# Mutating a minibinder against Lon protease

The target is the ATP-dependent Lon protease of *Bifidobacterium parmae*.

Target sequence: MNPIERAAAAAKPDHLEFAEGRAGVTYNRLFGPYVAGASRITVKDPYIRKTHQIRNFVEFLETVFTYTDRADEVHVHLIIASDAEAMDRQLEDFKQVQNMFGQLGIVFTYEFSDTGHDRSIVADTGWRVILGRGLDIYQYYDGNRLNPQVRLQKLRKVKEFEVTYVKKDEAD

Starting binder: MTPEERAAIVAEIRDLFKEIDRTLAGPPFDLELSKDQSPEAREERARRILEADATKDRILELIEQLVEAGQ

Predicted starting complex, target first:
Amino acid sequence: MNPIERAAAAAKPDHLEFAEGRAGVTYNRLFGPYVAGASRITVKDPYIRKTHQIRNFVEFLETVFTYTDRADEVHVHLIIASDAEAMDRQLEDFKQVQNMFGQLGIVFTYEFSDTGHDRSIVADTGWRVILGRGLDIYQYYDGNRLNPQVRLQKLRKVKEFEVTYVKKDEAD
Amino acid sequence: MTPEERAAIVAEIRDLFKEIDRTLAGPPFDLELSKDQSPEAREERARRILEADATKDRILELIEQLVEAGQ
Repeated sequence: MNPIERAAAAAKPDHLEFAEGRAGVTYNRLFGPYVAGASRITVKDPYIRKTHQIRNFVEFLETVFTYTDRADEVHVHLIIASDAEAMDRQLEDFKQVQNMFGQLGIVFTYEFSDTGHDRSIVADTGWRVILGRGLDIYQYYDGNRLNPQVRLQKLRKVKEFEVTYVKKDEAD
Repeated sequence: MTPEERAAIVAEIRDLFKEIDRTLAGPPFDLELSKDQSPEAREERARRILEADATKDRILELIEQLVEAGQ
């Protein structure tokens, strides 16, 4: 069984709760098995607009890249709430993200929606990941470039949050 | 940049992301070892953190090469 198939085999319906201040909780751990081998992923998270939130989304794309060793493109679509105050910075940052990950075979697209405000990740692997806090699960850490928490997700502590893994009917 | 050269860089980046997981895995970052305050344990954790951070720098360098080549 190749590594992608092995990762996917670990996926199961589940409900997890994480206590405030816990470390070692990474997107690879939370999402890797559930996006393993995916070609299409939809992320709903109303709040991807602040610098750290956009960094979180970039790190999610890194997880997708790691778990989808595909010759074909992988499509990731982000659905977020509109925010006129953040719009200019979001669009500029998203353009850079599209260019970077496009080089890695990930086609990132996004849309603004004021309906359906659930926080979830849905992959064509058949998994729906329901997120209590969306991607914004980490406690504040100093943005200093010398702080390893800026670059190494495993060193960050989490806020209290929960996640639910449901096997989704592909006919949706 | 040729498609072959691009594919090799993309493959290297993927391997480097997996390397970070390996570098930060095991005893230095287990719950049990994280309670160990000996100079040896602290030095090993610091070494592993610096190694993983350097791997992130290498990933960023490779991504910059891909972006530059794609202009």

Nothing is measured in a lab: every structure and outcome is a computed prediction.

## 1. Ile49 to Leu, Asp53 to Glu

On the binder's second helix, Ile49 rests against target Pro148 and Leu155, and Asp53 forms a salt bridge with target Arg151. Predicted binding after these mutations is about unchanged, so the starting design remains the incumbent, the best so far. Leu49 touches only target Leu155, while Glu53 keeps the bridge. Conserving hydrophobicity and charge probably suffices here.

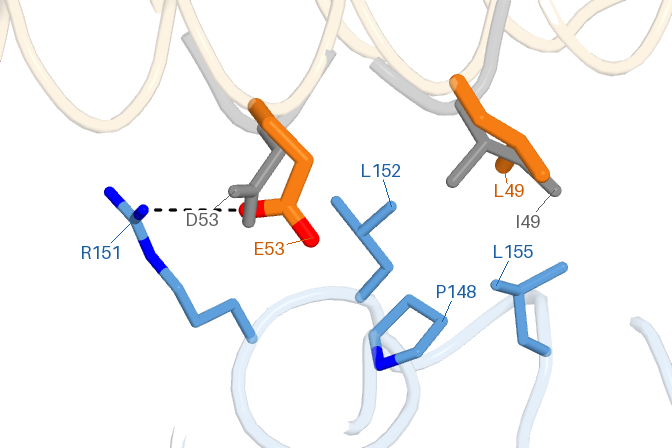
Ile49 to Leu and Asp53 to Glu near target Pro148, Arg151 and Leu155, with old side chains gray, new ones orange and target residues blue. The close-ups each come from a single predicted structure, whose polar contacts are dashed; the text goes by what most predictions agree on, which may be fewer bonds.

## 2. Arg14 to Tyr, Ile63 to Tyr

Binder Arg14, on the first helix, pairs with target Asp69 and hydrogen-bonds to the backbone of target Phe65. Second-helix Ile63 touches target Met100. The predicted result is a loss of binding relative to the incumbent, which stays. Tyr14 lies against target Phe65, Thr66 and Arg70, and Tyr63 adds a hydrogen bond to target Glu62. These contacts may not compensate for arginine's lost polar interactions.

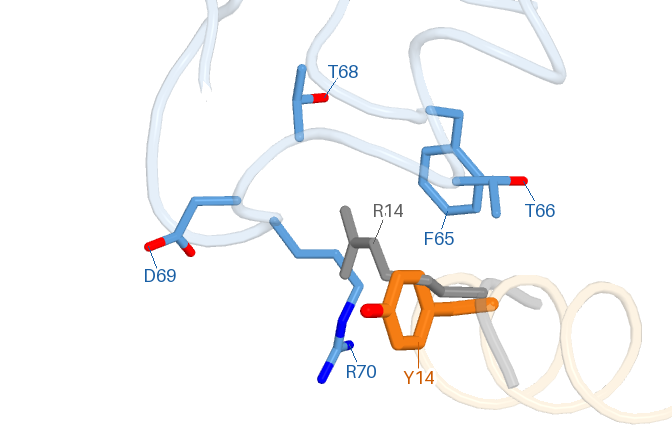
Arg14 to Tyr beside target Phe65, Thr66, Asp69 and Arg70.

## 3. Ile63 to Met, Gly70 to Asn

Toward the binder's C-terminus, Ile63 meets target Met100 and Gly70 grazes target Gln103. As modeled, the mutations appear to leave binding unaffected, and neither is kept. Met63 also reaches target Leu104, and Asn70 leans on target Gln103, but binder Asp57 loses its bridge to target Arg151. The changes may cancel.

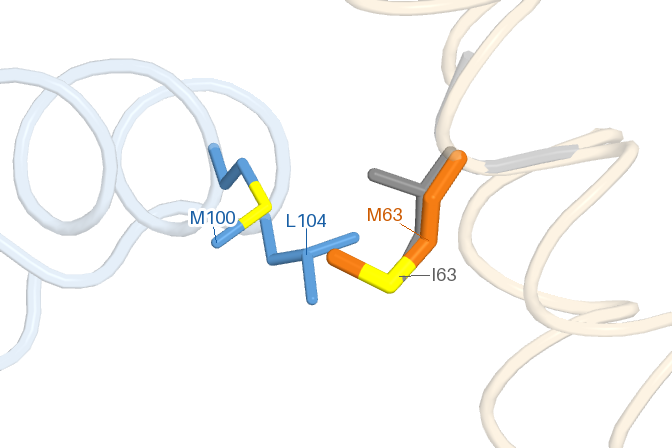
Ile63 to Met beside target Met100 and Leu104.

## 4. Arg6 to Asn, Ala52 to Thr

Consider mutating first-helix Arg6, which hydrogen-bonds to target Gln103, and second-helix Ala52, which sits against target Leu152. Predicted affinity is sharply lowered, and the incumbent stands. Asn6 makes no lasting contact, while Thr52 still meets target Leu152. The salt bridges from binder Arg14 and Lys56 to target Asp69 and Glu62 disappear. Asparagine may be too short, or branched threonine may shift the helices.

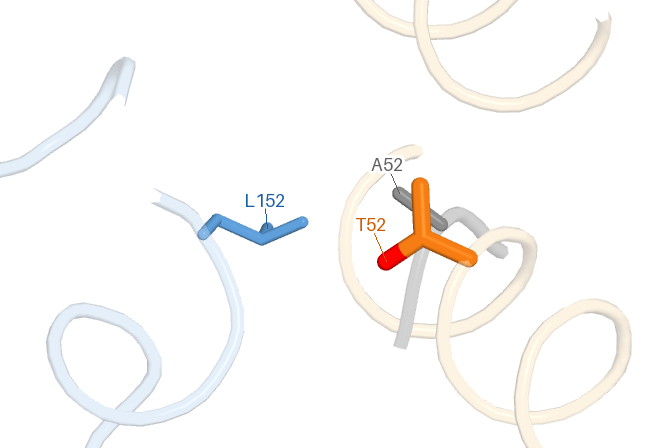
Ala52 to Thr beside target Leu152.

## 5. Leu24 to Lys, Leu66 to Lys

Leu24, ending the binder's first helix, holds target Lys154 through packing and a backbone hydrogen bond. Second-helix Leu66 touches target Gln103. This mutant is worth a look because it severely impairs predicted binding, and it is discarded. It cannot be placed reliably on the target, so contacts offer no explanation. Repulsion between Lys24 and target Lys154 is one possibility.

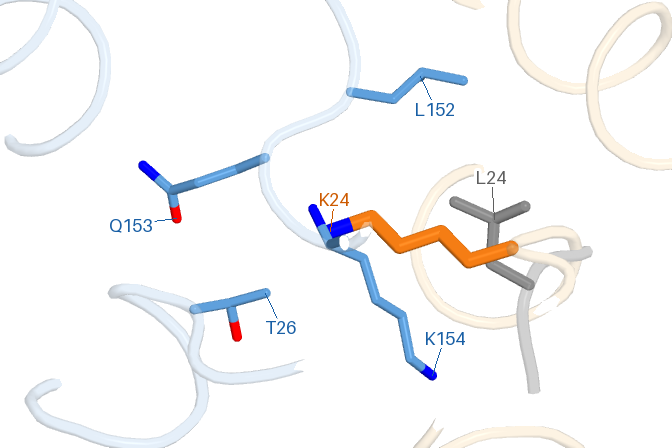
Leu24 to Lys, overlaid on the incumbent's pose, near target Leu152 and Lys154.

## 6. Arg14 to Met, Asp57 to Tyr

These mutations replace binder Arg14, paired with target Asp69, and second-helix Asp57, paired with target Arg151. Computed affinity worsens greatly, and the incumbent stays. No trustworthy bound arrangement emerges. Neutral side chains cannot form either salt bridge, which plausibly loosens both helices.

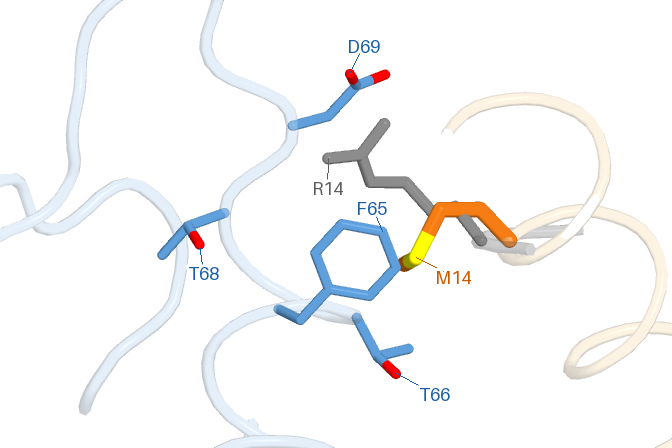
Arg14 to Met, overlaid on the incumbent's pose, near target Phe65 and Asp69.

## 7. Phe29 to Val, Ala52 to Phe

Phe29, in the binder's loop, brushes target Leu155, while Ala52 contacts target Leu152. Predicted binding after these mutations is much reduced, so both are dropped. Val29 has no stable partner. Phe52 still meets target Leu152, but binder Val10, Ile49 and Lys56 lose packing against target Phe65, Pro148 and Arg151, respectively. The bulky ring may wedge the binder out of position.

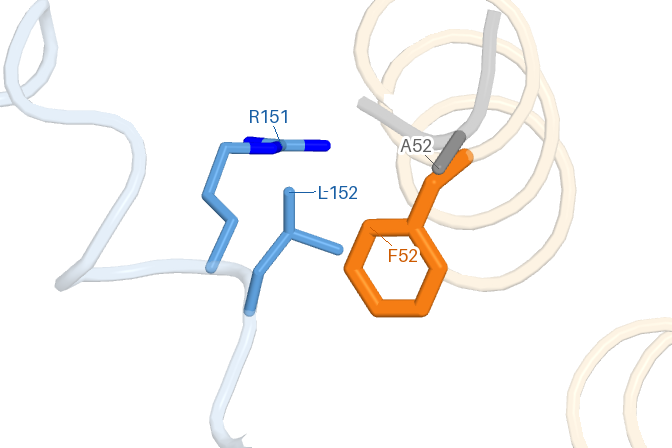
Ala52 to Phe beside target Arg151 and Leu152.

## 8. Arg14 to Glu, Phe17 to Trp

Binder Arg14 bridges to target Asp69, and Phe17, a helical turn away, covers target Glu62 and Phe65. The predicted result is a large loss of binding relative to the incumbent, which is retained. The mutant's placement is too uncertain to show contacts. Glu14 might repel target Asp69, and tryptophan might crowd its site.

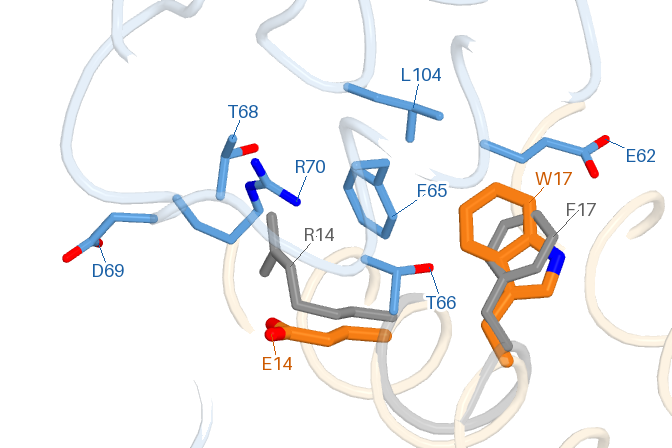
Arg14 to Glu and Phe17 to Trp, overlaid on the incumbent's pose, near target Glu62, Phe65 and Asp69.

## 9. Phe29 to Ala, Leu60 to Asp

The binder's loop residue Phe29 and second-helix Leu60 only skim target Leu155 and Arg151, respectively. As modeled, the mutations appear to enhance binding, and this mutant becomes the incumbent. Asp60 forms a salt bridge with target Arg151, while Ala29 has no persistent contact. Binder Leu24 gains packing on target Leu152, and binder Lys56 a backbone hydrogen bond to target Arg151. The new charge pair is a likely contributor, though neither mutation is tested alone.

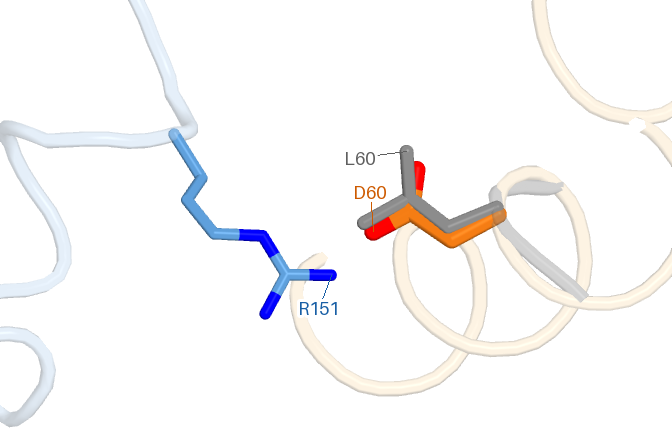
Leu60 to Asp beside target Arg151.

## 10. Lys18 to Phe, Asp53 to Thr

Consider mutating first-helix Lys18, which touches target Thr66, and binder Asp53, which holds target Arg151 by a salt bridge and a backbone hydrogen bond. Predicted affinity is raised, and both mutations join the incumbent. Phe18 spreads across target Pro3, Ile4, Thr66 and Tyr67, while Thr53 hardly reaches the target. The ring probably suits this largely hydrophobic patch, and the lost bridge may be dispensable because binder Asp57 and Asp60 still engage target Arg151.

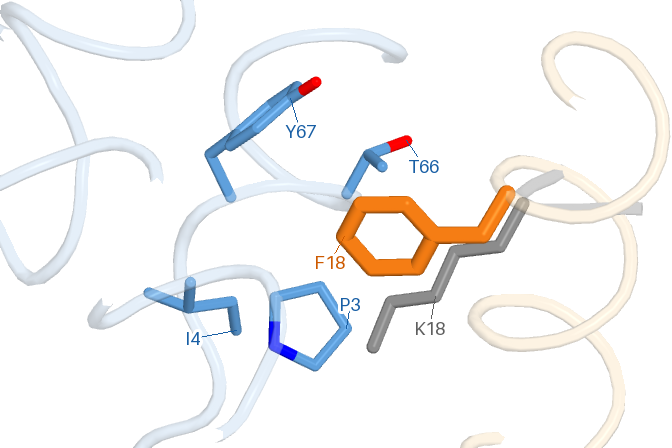
Lys18 to Phe beside target Pro3, Ile4, Thr66 and Tyr67.

## 11. Pro27 to Val, Ile49 to Val

Pro27, in the binder's loop, has no regular partner, and Ile49 lies against target Pro148 and Leu155. This mutant merits a look because it hardly moves predicted binding; the incumbent stays. Val49 keeps the same partners, and Val27 gains a backbone hydrogen bond to target Lys154. Possibly offsetting that, binder Asp30 loses its bridge to target Lys154, and binder Glu32 those to target Arg22 and Arg29.

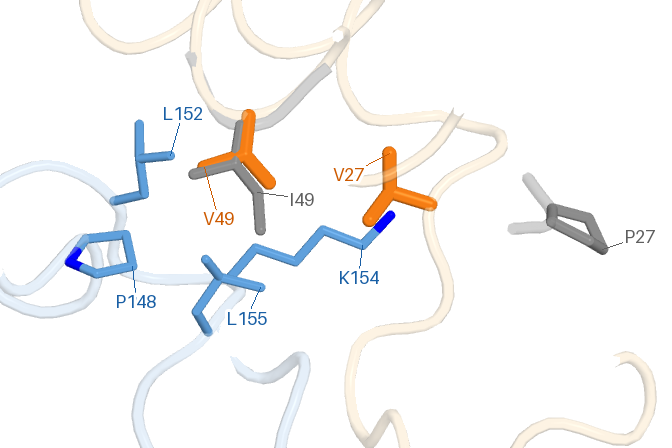
Pro27 to Val and Ile49 to Val near target Pro148, Lys154 and Leu155.

## 12. Leu31 to Pro, Gly70 to Ala

These mutations replace the binder's loop residue Leu31 and near-terminal Gly70, which lightly touch target Leu155 and Gln103, respectively. Computed affinity is maintained, and neither is adopted. Pro31 settles against target Ala23 and Lys154, while Ala70 stays peripheral. The extra loop packing apparently adds little.

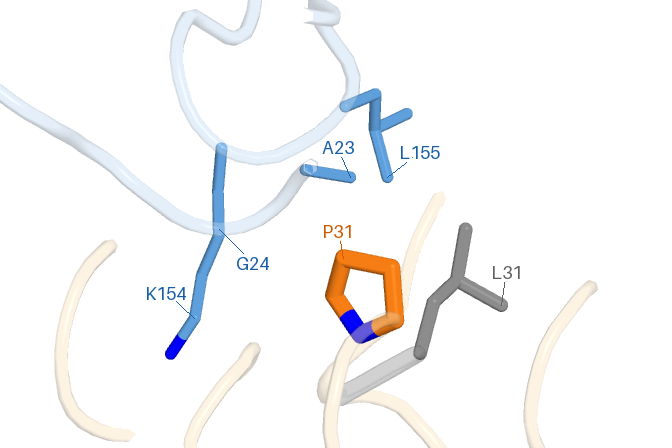
Leu31 to Pro near target Ala23, Lys154 and Leu155.

## 13. Ile49 to Val, Gly70 to Ala

Binder Ile49 contacts target Pro148 and Leu155, and Gly70 just reaches target Gln103. Predicted binding after this pairing is essentially unchanged, as is the incumbent. Both positions keep their partners. With Ile, Leu and Val all tolerated, binder position 49 seems indifferent to the exact aliphatic shape.

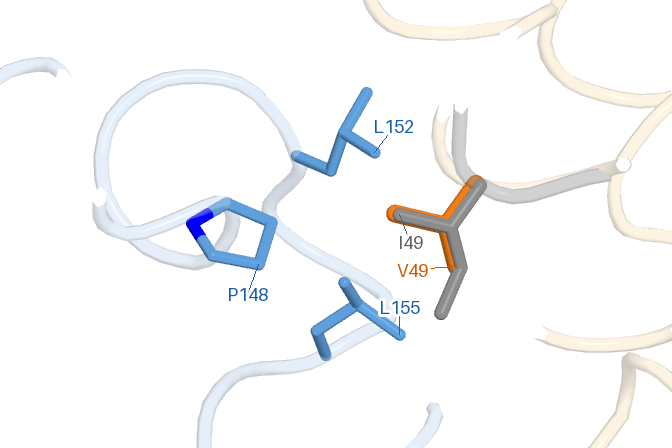
Ile49 to Val beside target Pro148, Leu152 and Leu155.

## 14. Arg14 to Ala, Asp21 to Gln

Binder Arg14 now bonds to the backbone of target Phe65 and Thr68 as well as to target Asp69. First-helix Asp21 hydrogen-bonds to target Asn28. The predicted result is a steep loss of binding, and the incumbent holds. Ala14 retains only packing on target Phe65, and Gln21 hydrogen-bonds to target Tyr67 instead. Every mutant lacking Arg14 has fared worse, suggesting that its polar network matters, although each carries another mutation.

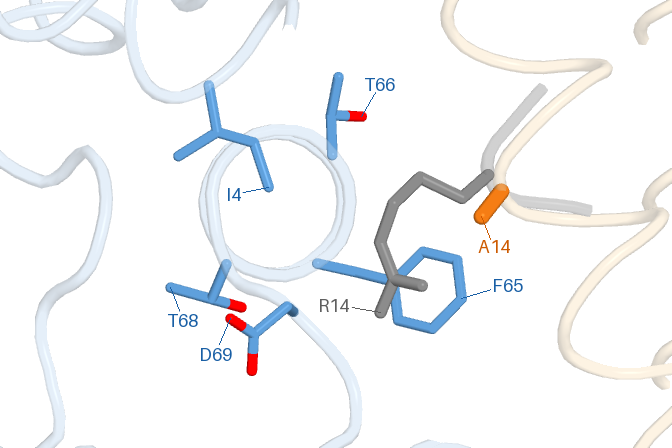
Arg14 to Ala near target Phe65, Thr68 and Asp69.

## 15. Ala25 to Leu, Asp60 to Glu

Ala25, in the binder's loop, grazes target Lys154, and Asp60 pairs with target Arg151. As modeled, the mutations appear to impair binding and are set aside. Leu25 remains marginal and Glu60 keeps the bridge, but binder Asp30 and Glu32 lose theirs to target Lys154 and Arg29. Leucine may disturb the loop, or the longer acid may nudge the helix.

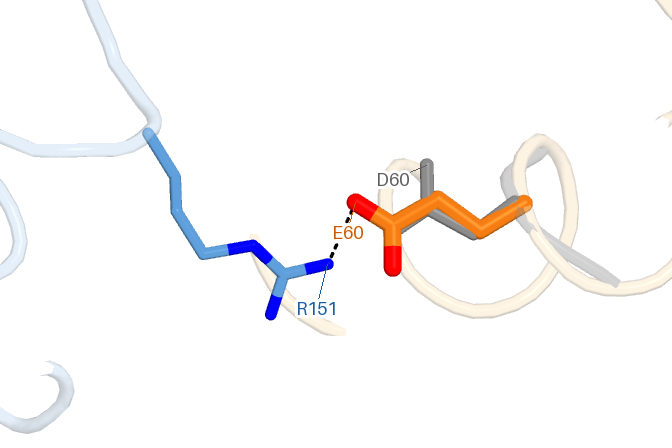
Asp60 to Glu beside target Arg151.

## 16. Phe17 to Leu, Asp21 to Asn

Consider mutating binder Phe17, which covers target Glu62, Phe65 and Thr66, and binder Asp21, which bonds to target Asn28. Predicted affinity is lowered, and the incumbent remains. Both replacements keep those partners, though binder Asp30 loses its bridge to target Lys154. Local contacts do not explain the decline; less buried surface or the missing charge might.

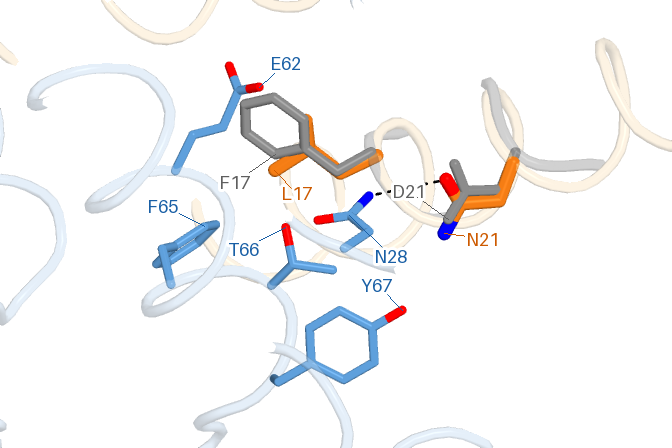
Phe17 to Leu and Asp21 to Asn near target Asn28, Glu62, Phe65 and Thr66.

## What this target wants

The best design overall is mutant 10, predicted to bind better than the start, with a confidently modeled interface. It carries Lys18 to Phe, Phe29 to Ala, Asp53 to Thr and Leu60 to Asp.

Final binder: MTPEERAAIVAEIRDLFFEIDRTLAGPPADLELSKDQSPEAREERARRILEATATKDRIDELIEQLVEAGQ

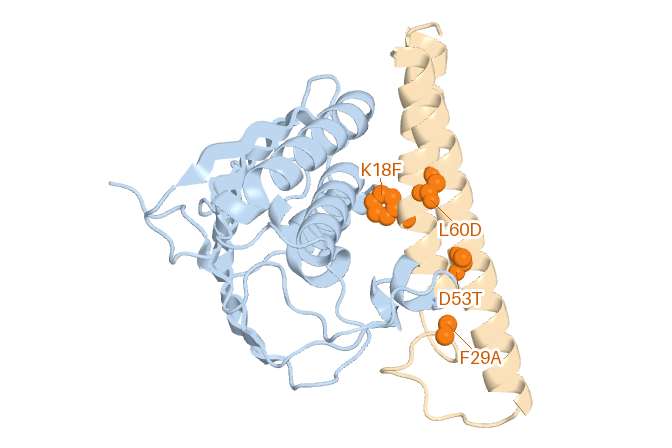
The final complex, with the target pale blue, the binder pale orange and the mutated side chains as orange spheres.

Because mutations come in pairs, preferences at single positions are inferences. On the binder's first helix, the predictions favor Arg14 against target Asp69 and the nearby backbone, with aromatic Phe17 and Phe18 over the target surface around Phe65, Thr66 and Ile4. They also favor keeping the binder's long Arg6, acidic Asp21 and hydrophobic Leu24.

On the second helix, they favor aspartates at 57 and 60 facing target Arg151, Lys56 facing target Glu62, a small residue at 52 and nonpolar side chains at 49, 63 and 66. In the loop, Asp30 and Glu32 complement the target's Lys154, Arg22 and Arg29.

The predictions argue against replacing binder Arg14, enlarging binder Ala52, or putting lysines at binder positions 24 and 66 together. Added contacts bring no predicted gain when they cost the loop its salt bridges.